The target is a bacterial esterase, with this sequence: MKIWYKGVLCNTGTYRYMGEDKPALYYIYSPDQETMLKAGFVEDHPCLWVKVLTDEEYNEIITILDQMMD

The starting binder is a nanobody, numbered sequentially along its chain: QVQLQESGGGLVQAGGSLRLSCAASGRTSSIEISGWFRQAPGKEREFVATILVSNGNTYYTDSVKGRFTISRDNAKNTVYLQMNSLKPDDTAVYYCAALVVRRVSRYDNRLEYYWGQGTQVTVSS

Here is the predicted structure of the unmutated complex.
């Protein structure tokens, strides 16, 4: 599912980080780096930008997406 | 699952060349990014090169630009790293990596890296 998050059209997903699955937003491509950094994304390596979500952020995003689909 | 197998490593004199190969097997259609990382003794694993499967765009760490070339043979599910003008500082274990993206639910895509076991490259002065 794609969402707008702080000026980034990104995907929702689960990212495996240090042996644990974490909810995350991600973007595959080489965008404007200033925009990505200001939105709280980290470039894991070129072409992959990831923002690992807190439980609160994840629940908020999922609730919004659920309401939009109703 | 995706399995990755590297080959092509070895010992080479400075200024020489090597070509690394990484054969992918299993559920390879879910690979979005393929790449090479390396780890020298006492250092953290570092990015070397990536290729984006969707459009073929390539990216390199600064220290290898102009010397290394990543490419992909889609028919063989194989990624290559051509390493030219090798320097002693390039000595490391080289790991093939694949980022797999798989849809698991309406709101959830699973991102997971798969790694090869690594191949040693040693560049003597």
């Amino acid at each position: 599912m794609k969402i707008w998050y702080k000026g980034v059209l990104c995907n929702t997903g689960t990212y495996r980080y240090m042996g644990e699955d974490k909810p995350a937003l991600y973007y595959i491509y080489s965008p404007d780096q200033e925009t990505m950094l200001k939105a709280g994304f980290v470039e894991d390596h070129p072409c992959l930008w990831v923002k690992v979500l807190t439980d609160e952020e994840y629940n908020e995003i999922i609730t919004i997406l659920d309401q939009m689909m109703d | 699952q995706v399995q990755l197998q590297e080959s092509g490593g070895g010992l080479v004199q400075a200024g020489g060349s090597l070509r690394l190969s990484c054969a992918a097997s299993g559920r390879t259609s879910s690979i979005e990014i393929s790449g090479w990382f390396r780890q020298a003794p006492g250092k953290e694993r570092e990015f070397v090169a990536t290729i984006l499967v969707s459009n073929g765009n390539t990216y390199y760490t600064d220290s290898v630009k102009g010397r290394f070339t990543i490419s992909r043979d889609n028919a063989k599910n194989t990624v290559y790293l051509q390493m030219n003008s090798l320097k002693p500082d390039d000595t490391a274990v080289y790991y093939c990596a694949a980022l797999v993206v798989r849809r698991v639910s309406r709101y959830d895509n699973r991102l997971e890296y798969y790694w090869g076991q690594g191949t040693q490259v040693t560049v003597s002065s």

Binding was never measured here, and every structure and effect described is a computed prediction.

What does Tyr113Asn do in the binder's CDR3, where the tyrosine packs against the target's Tyr15, His45 and Leu48 and hydrogen-bonds to Asp44 and His45?

Result: The change is predicted to be deleterious, and the starting design remains the baseline. The binder can no longer be placed with confidence. Asparagine can form hydrogen bonds, but it is probably too small and polar to replace a ring lying across this patch.

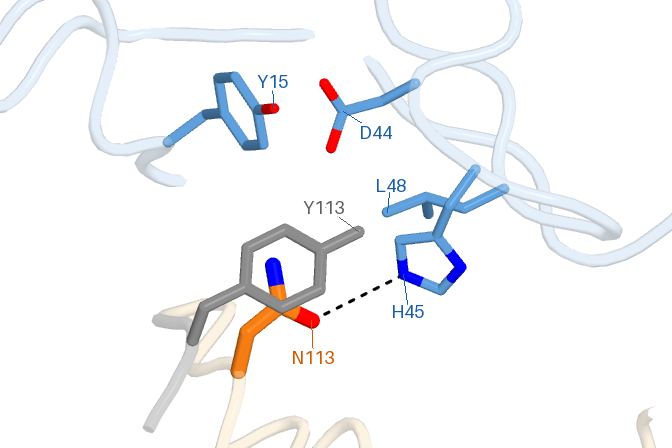
Tyr113Asn is shown with the target's Tyr15, Asp44, His45 and Leu48, with the old side chain gray, the new one orange and target residues blue. Each close-up shows one of several predicted models, with close polar atoms joined by dashes; the text counts only contacts that most of the models share.

How does Asn109Asp fare? This CDR3 asparagine pairs its backbone with the target's Thr14, and both touches and hydrogen-bonds to the target's Tyr26.

Result: It is predicted to strengthen binding greatly and becomes the baseline. Aspartate keeps those contacts and adds a backbone hydrogen bond to the target's Thr12. The binder's Arg106 also pairs its backbone with the target's Met1, although binder Tyr107 loses target Asp66. A carboxylate may accept the tyrosine's hydrogen bond more strongly and settle the loop along the target strand.

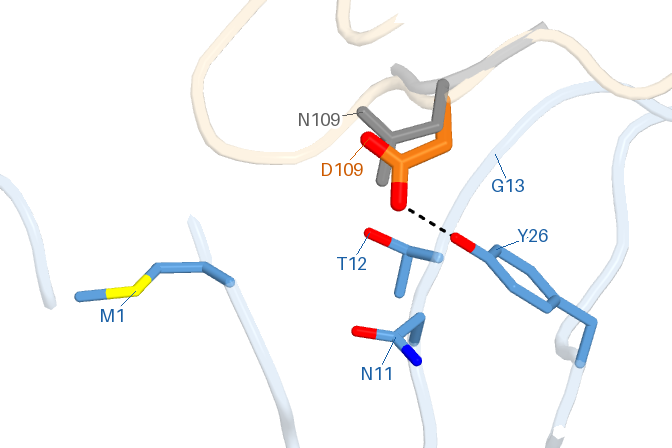
Asn109Asp is shown with the target's Met1, Asn11, Thr12, Gly13 and Tyr26.

What about the reverse exchange next door, Asp108Asn, where the binder's aspartate hydrogen-bonds to the target's Thr14?

Result: This variant comes out behind in the prediction and is set aside. Asparagine keeps the hydrogen bond, while the binder's Arg110 and Leu111 lose touch with the target's Thr14 and Leu48, respectively. A small shift of the loop may be responsible.

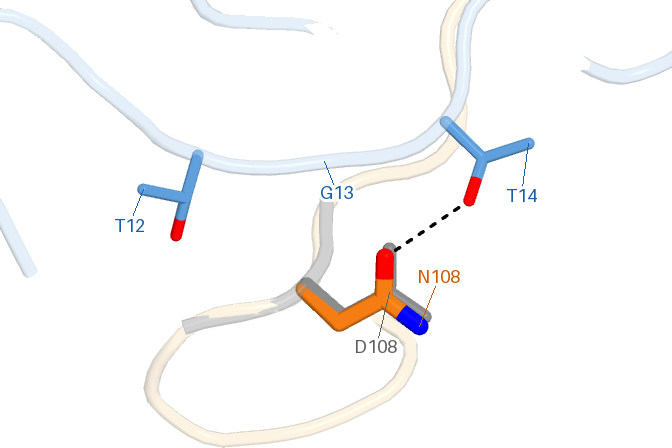
Asp108Asn appears beside the target's Thr12, Gly13 and Thr14.

What follows from Arg110Phe, which puts a ring in place of a CDR3 arginine resting against the target's Thr14?

Result: The change is predicted to diminish binding, so the baseline stands. Phenylalanine touches the target's Thr14, Arg16 and Asp21, but the backbone bond from binder Arg106 to target Met1 disappears. A hydrophobic ring probably suits these polar neighbors poorly, and it cannot form the salt bridge to Asp21 that arginine makes in the starting design.

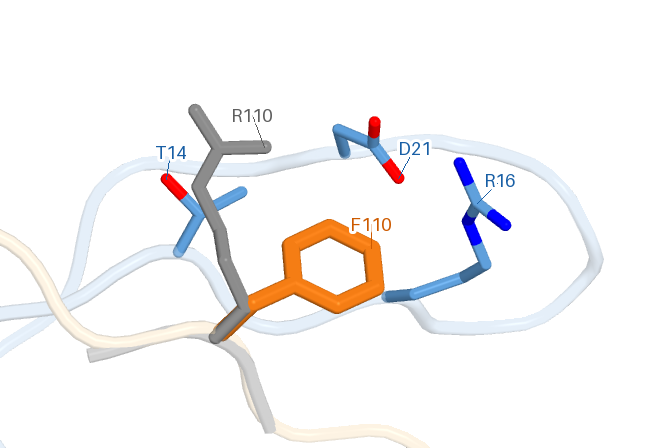
Arg110Phe is drawn with the target's Thr14, Arg16 and Asp21.

What happens with Leu52Val and Leu111Val together? In CDR2, Leu52 lies against the target's Tyr29 and Cys47. In CDR3, Leu111 pairs its backbone with the target's Thr14 and Arg16, and its side chain meets Tyr15, Tyr26 and Leu48.

Result: The pair is far inferior by the score and is dropped. No reliable arrangement of the complex emerges. Shortening both leucines may leave gaps in two hydrophobic contacts, but the loss cannot be assigned to either change alone.

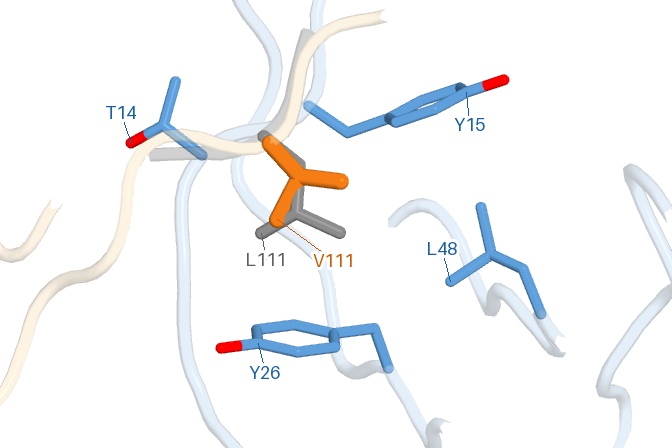
Leu111Val is shown among the target's Thr14, Tyr15, Tyr26 and Leu48.

What does Tyr107Phe bring? This CDR3 tyrosine packs against the target's Met1 and its helix residues Leu65 and Met69, while its backbone hydrogen-bonds to the target's Thr12.

Result: Removing the hydroxyl is predicted to weaken binding, and tyrosine stays. Phenylalanine retains all of those contacts. Elsewhere, binder Tyr59 gains target Pro46 and binder Leu111 loses target Leu48, which offers no clear explanation.

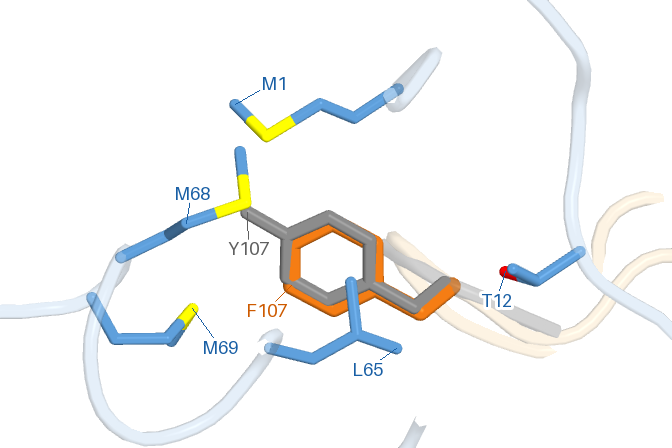
Tyr107Phe appears with the target's Met1, Thr12, Leu65, Met68 and Met69.

How does a small polar residue do at binder position 110, with Arg110Ser replacing the arginine that leans on the target's Thr14?

Result: Serine comes out behind in the prediction and is not kept. It only grazes Thr14. Since phenylalanine also falls short, neither bulk nor polarity alone seems sufficient, and arginine's combination of reach and positive charge may be what matters.

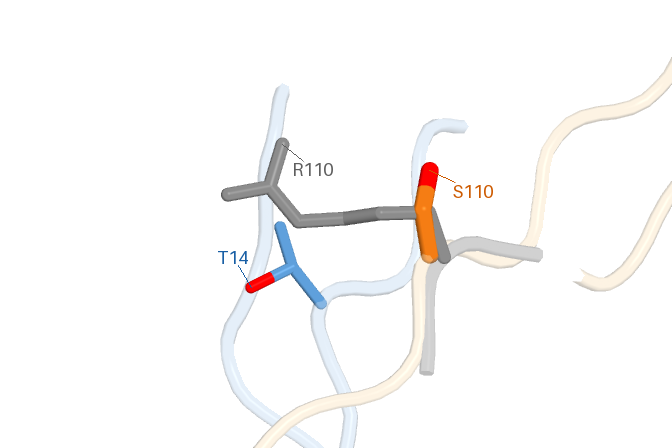
Arg110Ser is drawn next to the target's Thr14.

What is the effect of Leu111Gly, which removes the binder side chain touching the target's Tyr15, Tyr26 and Leu48, at a residue whose backbone pairs with Thr14 and Arg16?

Result: It is predicted to be strongly deleterious, leaving the baseline in place. The model finds no dependable way to seat the binder. Glycine could in principle make the same backbone bonds, so the likely causes are lost hydrophobic packing and a more flexible loop.

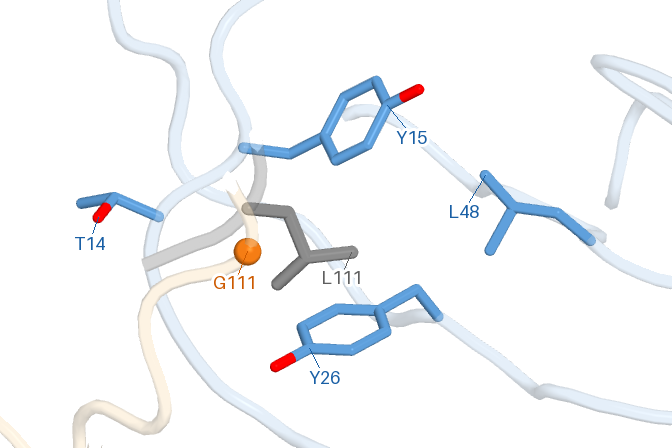
Leu111Gly is shown with the target's Thr14, Tyr15, Tyr26 and Leu48.

How does Tyr107Met compare, offering a flexible chain where the binder's ring meets the target's Met1, Leu65 and Met69?

Result: It is inferior by the score, and the baseline holds. Methionine keeps the backbone bond to the target's Thr12 and still reaches both helix residues, but it loses Met1. That thinner coverage may contribute, although phenylalanine falls behind even with Met1 retained.

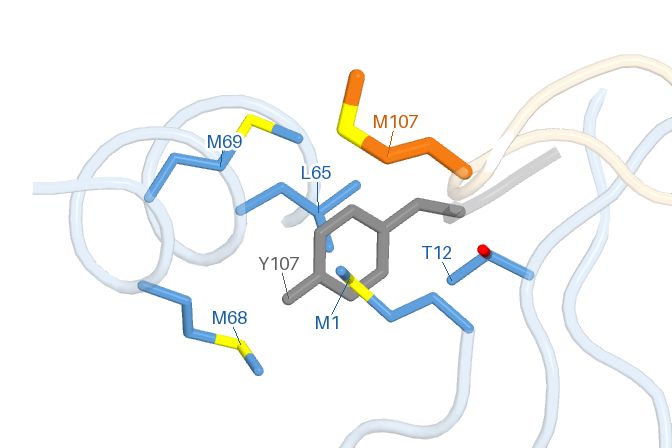
Tyr107Met appears alongside the target's Met1, Thr12, Leu65, Met68 and Met69.

What does Leu111Pro do to the binder residue that pairs with the target's Thr14 and Arg16 and packs against Tyr15, Tyr26 and Leu48?

Result: Proline is predicted to weaken binding, though less severely than glycine, and is discarded. It still touches the target's Tyr26 and Leu48, but loses Tyr15 and both backbone bonds. Proline has no amide hydrogen to donate and restricts the backbone, which probably disrupts the pairing. Its remaining packing may soften the loss.

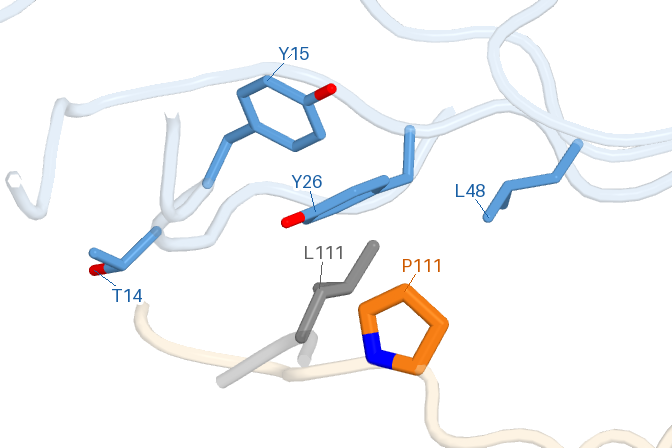
Leu111Pro is drawn among the target's Thr14, Tyr15, Tyr26 and Leu48.

What comes of Val101Ile, which lengthens a CDR3 side chain that only brushes the target's Tyr26?

Result: The change is predicted to be deleterious, so valine remains. Isoleucine does pack against Tyr26, but the binder's Glu32 and Ile33 lose the target's Ile28, and binder Leu52 loses target Tyr29. The extra bulk may nudge the neighboring loops away, costing more than the new contact provides.

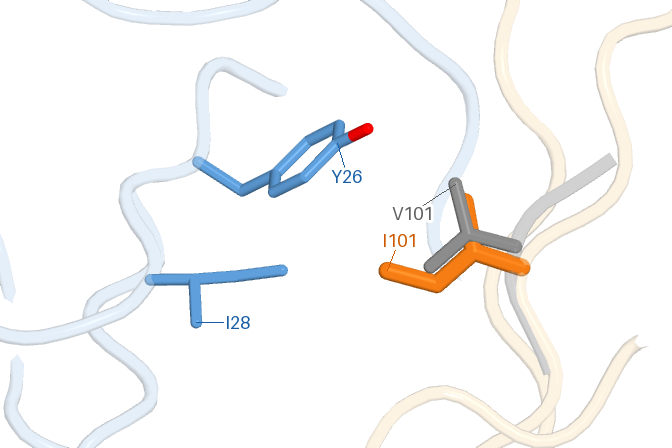
Val101Ile is shown with the target's Tyr26 and Ile28.

How do Tyr107Ile and Asp108Asn fare together? The binder's tyrosine touches the target's Met1, Leu65 and Met69 and bonds through its backbone to Thr12, while the aspartate hydrogen-bonds to the target's Thr14.

Result: The combination comes out behind in the prediction, and neither change is adopted. Isoleucine preserves the tyrosine's contacts, and asparagine adds the target's Gly13 and the backbone of Thr14. The binder's Arg110 and Leu111 lose the same contacts as with Asp108Asn alone. That change may therefore contribute, while the isoleucine's own effect is unresolved.

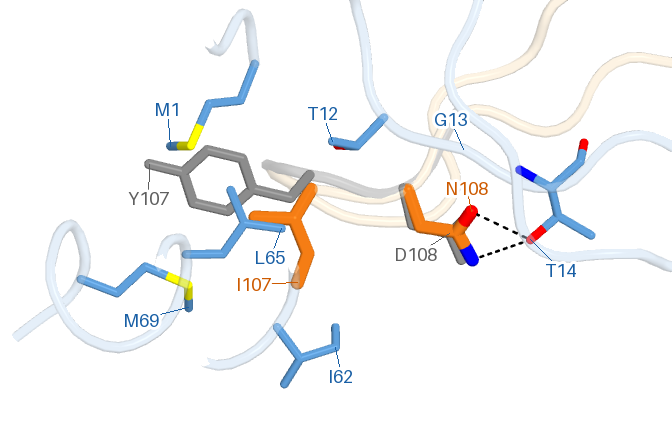
Tyr107Ile and Asp108Asn appear with the target's Met1, Thr12, Gly13, Thr14, Ile62, Leu65 and Met69.

What about Tyr113Phe? In the current baseline, this binder tyrosine packs against the target's His45 without the hydrogen bonds it makes in the starting design.

Result: It is predicted to boost binding and becomes the new baseline. Phenylalanine touches both His45 and the target's Leu48, although a few contacts elsewhere lapse. Read alongside Tyr113Asn, this suggests that the ring is the useful part, and that dropping an unpaired hydroxyl lets it sit better against the leucine.

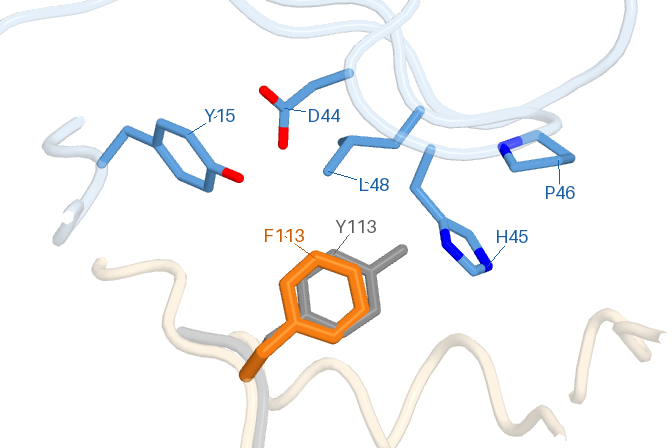
Tyr113Phe is drawn with the target's Tyr15, Asp44, His45, Pro46 and Leu48.

What happens when Ile33Leu accompanies Tyr107Met? Ile33, in CDR1, packs against the target's Ile28 and His45, and binder Tyr107 still meets the target's Met1, Thr12, Leu65 and Met69.

Result: Together they are predicted to diminish binding, and both are left out. Leucine makes only glancing contact with the target's Ile28, Pro46 and Leu48, while methionine keeps just Leu65 and the backbone bond to Thr12. Looser packing at both sites is a plausible cause. Methionine has already fallen behind alone, so the leucine's share is uncertain.

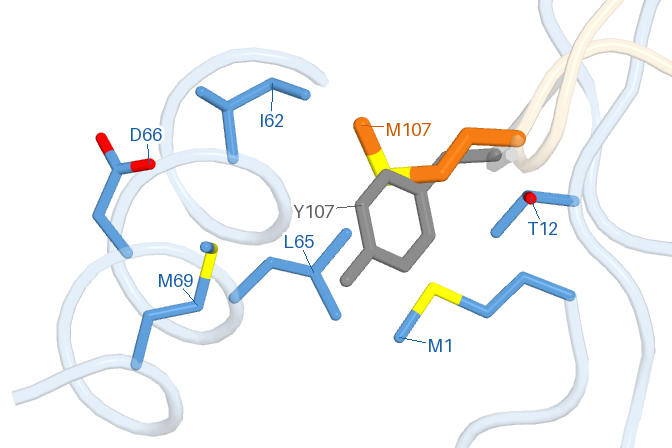
Tyr107Met is shown beside the target's Met1, Thr12, Ile62, Leu65, Asp66 and Met69.

How does Asp108Asn behave on the baseline carrying Phe113, where the binder's aspartate hydrogen-bonds to both the side chain and backbone of the target's Thr14?

Result: This time it is predicted to be neutral, and aspartate is retained. Asparagine makes both bonds. The binder's Arg110 leaves Thr14 for a salt bridge with the target's Asp21, which also brings it near the like-charged Arg16. Hydrogen bonding may matter more than charge at position 108, and the effect of a change can depend on its background.

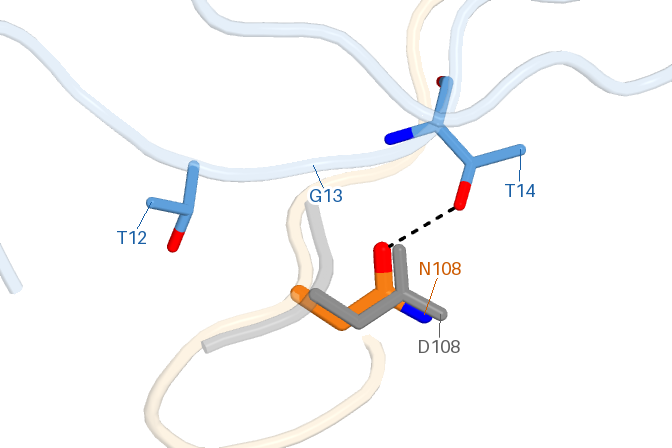
Asp108Asn appears with the target's Thr12, Gly13 and Thr14.

What does Leu99Val do near the base of CDR3, where the leucine packs against the target's Leu48?

Result: It comes out far behind in the prediction and is not carried forward. Valine touches the target's His45 instead of Leu48. Farther along the loop, binder Leu111 loses its backbone bond to target Arg16, and binder Glu112 loses its packing against the same residue. Leucine's length probably helps hold CDR3 in position.

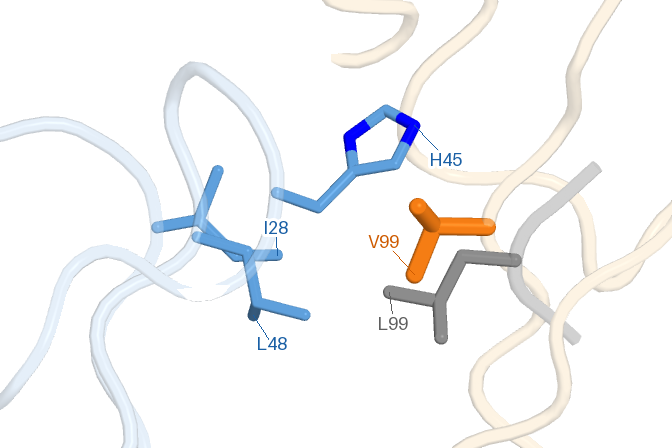
Leu99Val is drawn with the target's Ile28, His45 and Leu48.

How do Asn55Leu and Tyr107Ile perform as a pair? Asn55, in CDR2, just skims the target's Tyr29, while binder Tyr107 packs against the target's Met1, Leu65 and Met69 and bonds through its backbone to Thr12.

Result: The pair is superior by the score, and both changes enter the baseline. Leucine packs against Tyr29, and isoleucine keeps the tyrosine's contacts except Met69. A hydrophobic side chain beside the Tyr29 ring is a plausible source of the gain, but neither change is tested alone, so the credit belongs to the pair.

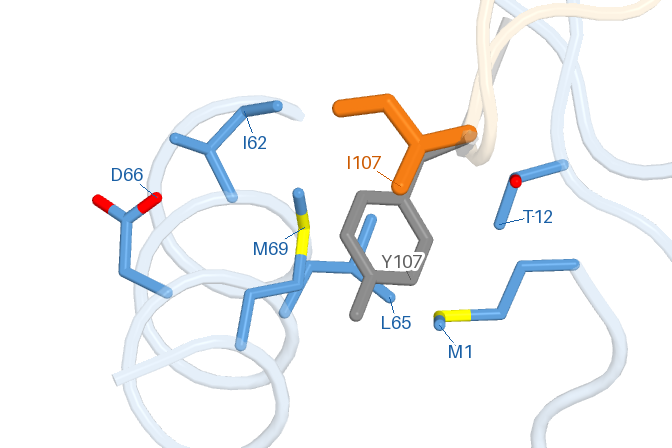
Tyr107Ile is shown with the target's Met1, Thr12, Ile62, Leu65, Asp66 and Met69.

What is the effect of Val101Gly, given that this binder valine makes only light contact with the target's Tyr26 and Ile28?

Result: The change is predicted to weaken binding sharply, and the baseline is unchanged. Glycine makes no consistent contact with the target. So little lost contact hardly explains the drop, which suggests that valine supports the shape of CDR3. With isoleucine also behind, this position seems to favor a closely matched size.

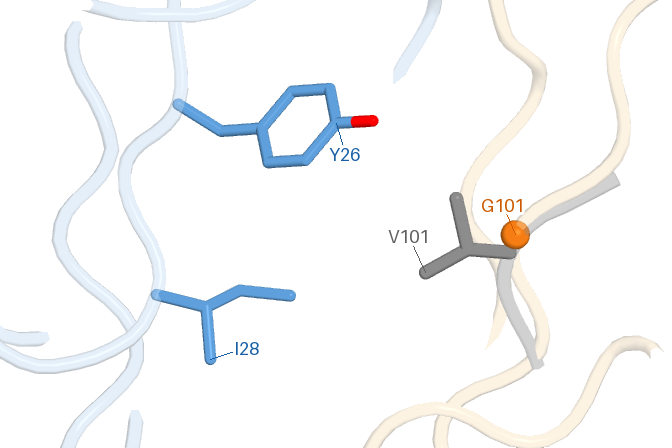
Val101Gly appears with the target's Tyr26 and Ile28.

The best design overall carries Asn55Leu, Tyr107Ile, Asn109Asp and Tyr113Phe. It comes out far ahead of the starting design in the prediction, with a confidently modelled interface.

Its sequence is: QVQLQESGGGLVQAGGSLRLSCAASGRTSSIEISGWFRQAPGKEREFVATILVSLGNTYYTDSVKGRFTISRDNAKNTVYLQMNSLKPDDTAVYYCAALVVRRVSRIDDRLEFYWGQGTQVTVSS

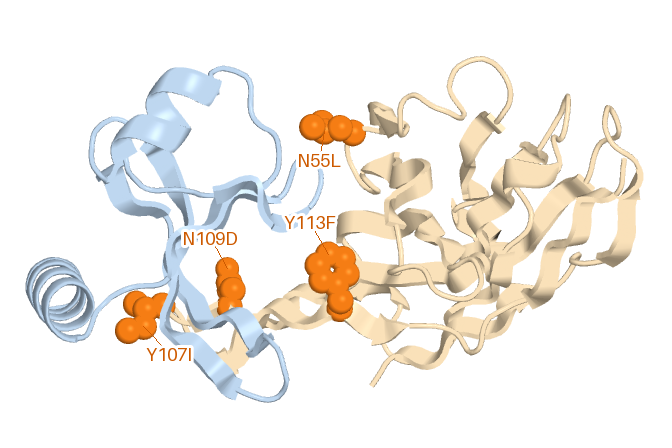
The whole final complex is shown with the target pale blue, the binder pale orange and the side chains that differ from the start as orange spheres.

What, then, does this target want from a binder? The predictions favor a CDR3 that pairs its backbone with the target strand at Thr12, Thr14 and Arg16. Along that stretch, they favor aspartate at binder position 109 to engage target Tyr26, and leucine at 111 to cover target Tyr15 and Tyr26. Binder position 108 suits a hydrogen-bonding partner for target Thr14, with aspartate at least as good as asparagine, and position 110 suits an arginine within reach of target Asp21.

Around this pairing, the predictions favor hydrophobic packing. The binder's Leu99 and Phe113 meet the target's Leu48, while Phe113 and Ile33 join the framework's Phe37 and Phe47 around the target's His45. The binder's Leu52 and Leu55 cover the target's Tyr29, and binder Ile107 meets target Met1 and Leu65, though Leu55 and Ile107 are supported only as a pair.

The predictions argue against shortening the binder's Leu99, placing glycine or proline at 111, giving up the ring at 113, and replacing Arg110 with phenylalanine or serine. They also disfavor phenylalanine or methionine in place of Tyr107, and enlarging or removing the side chain of Val101, which appears to matter despite hardly touching the target.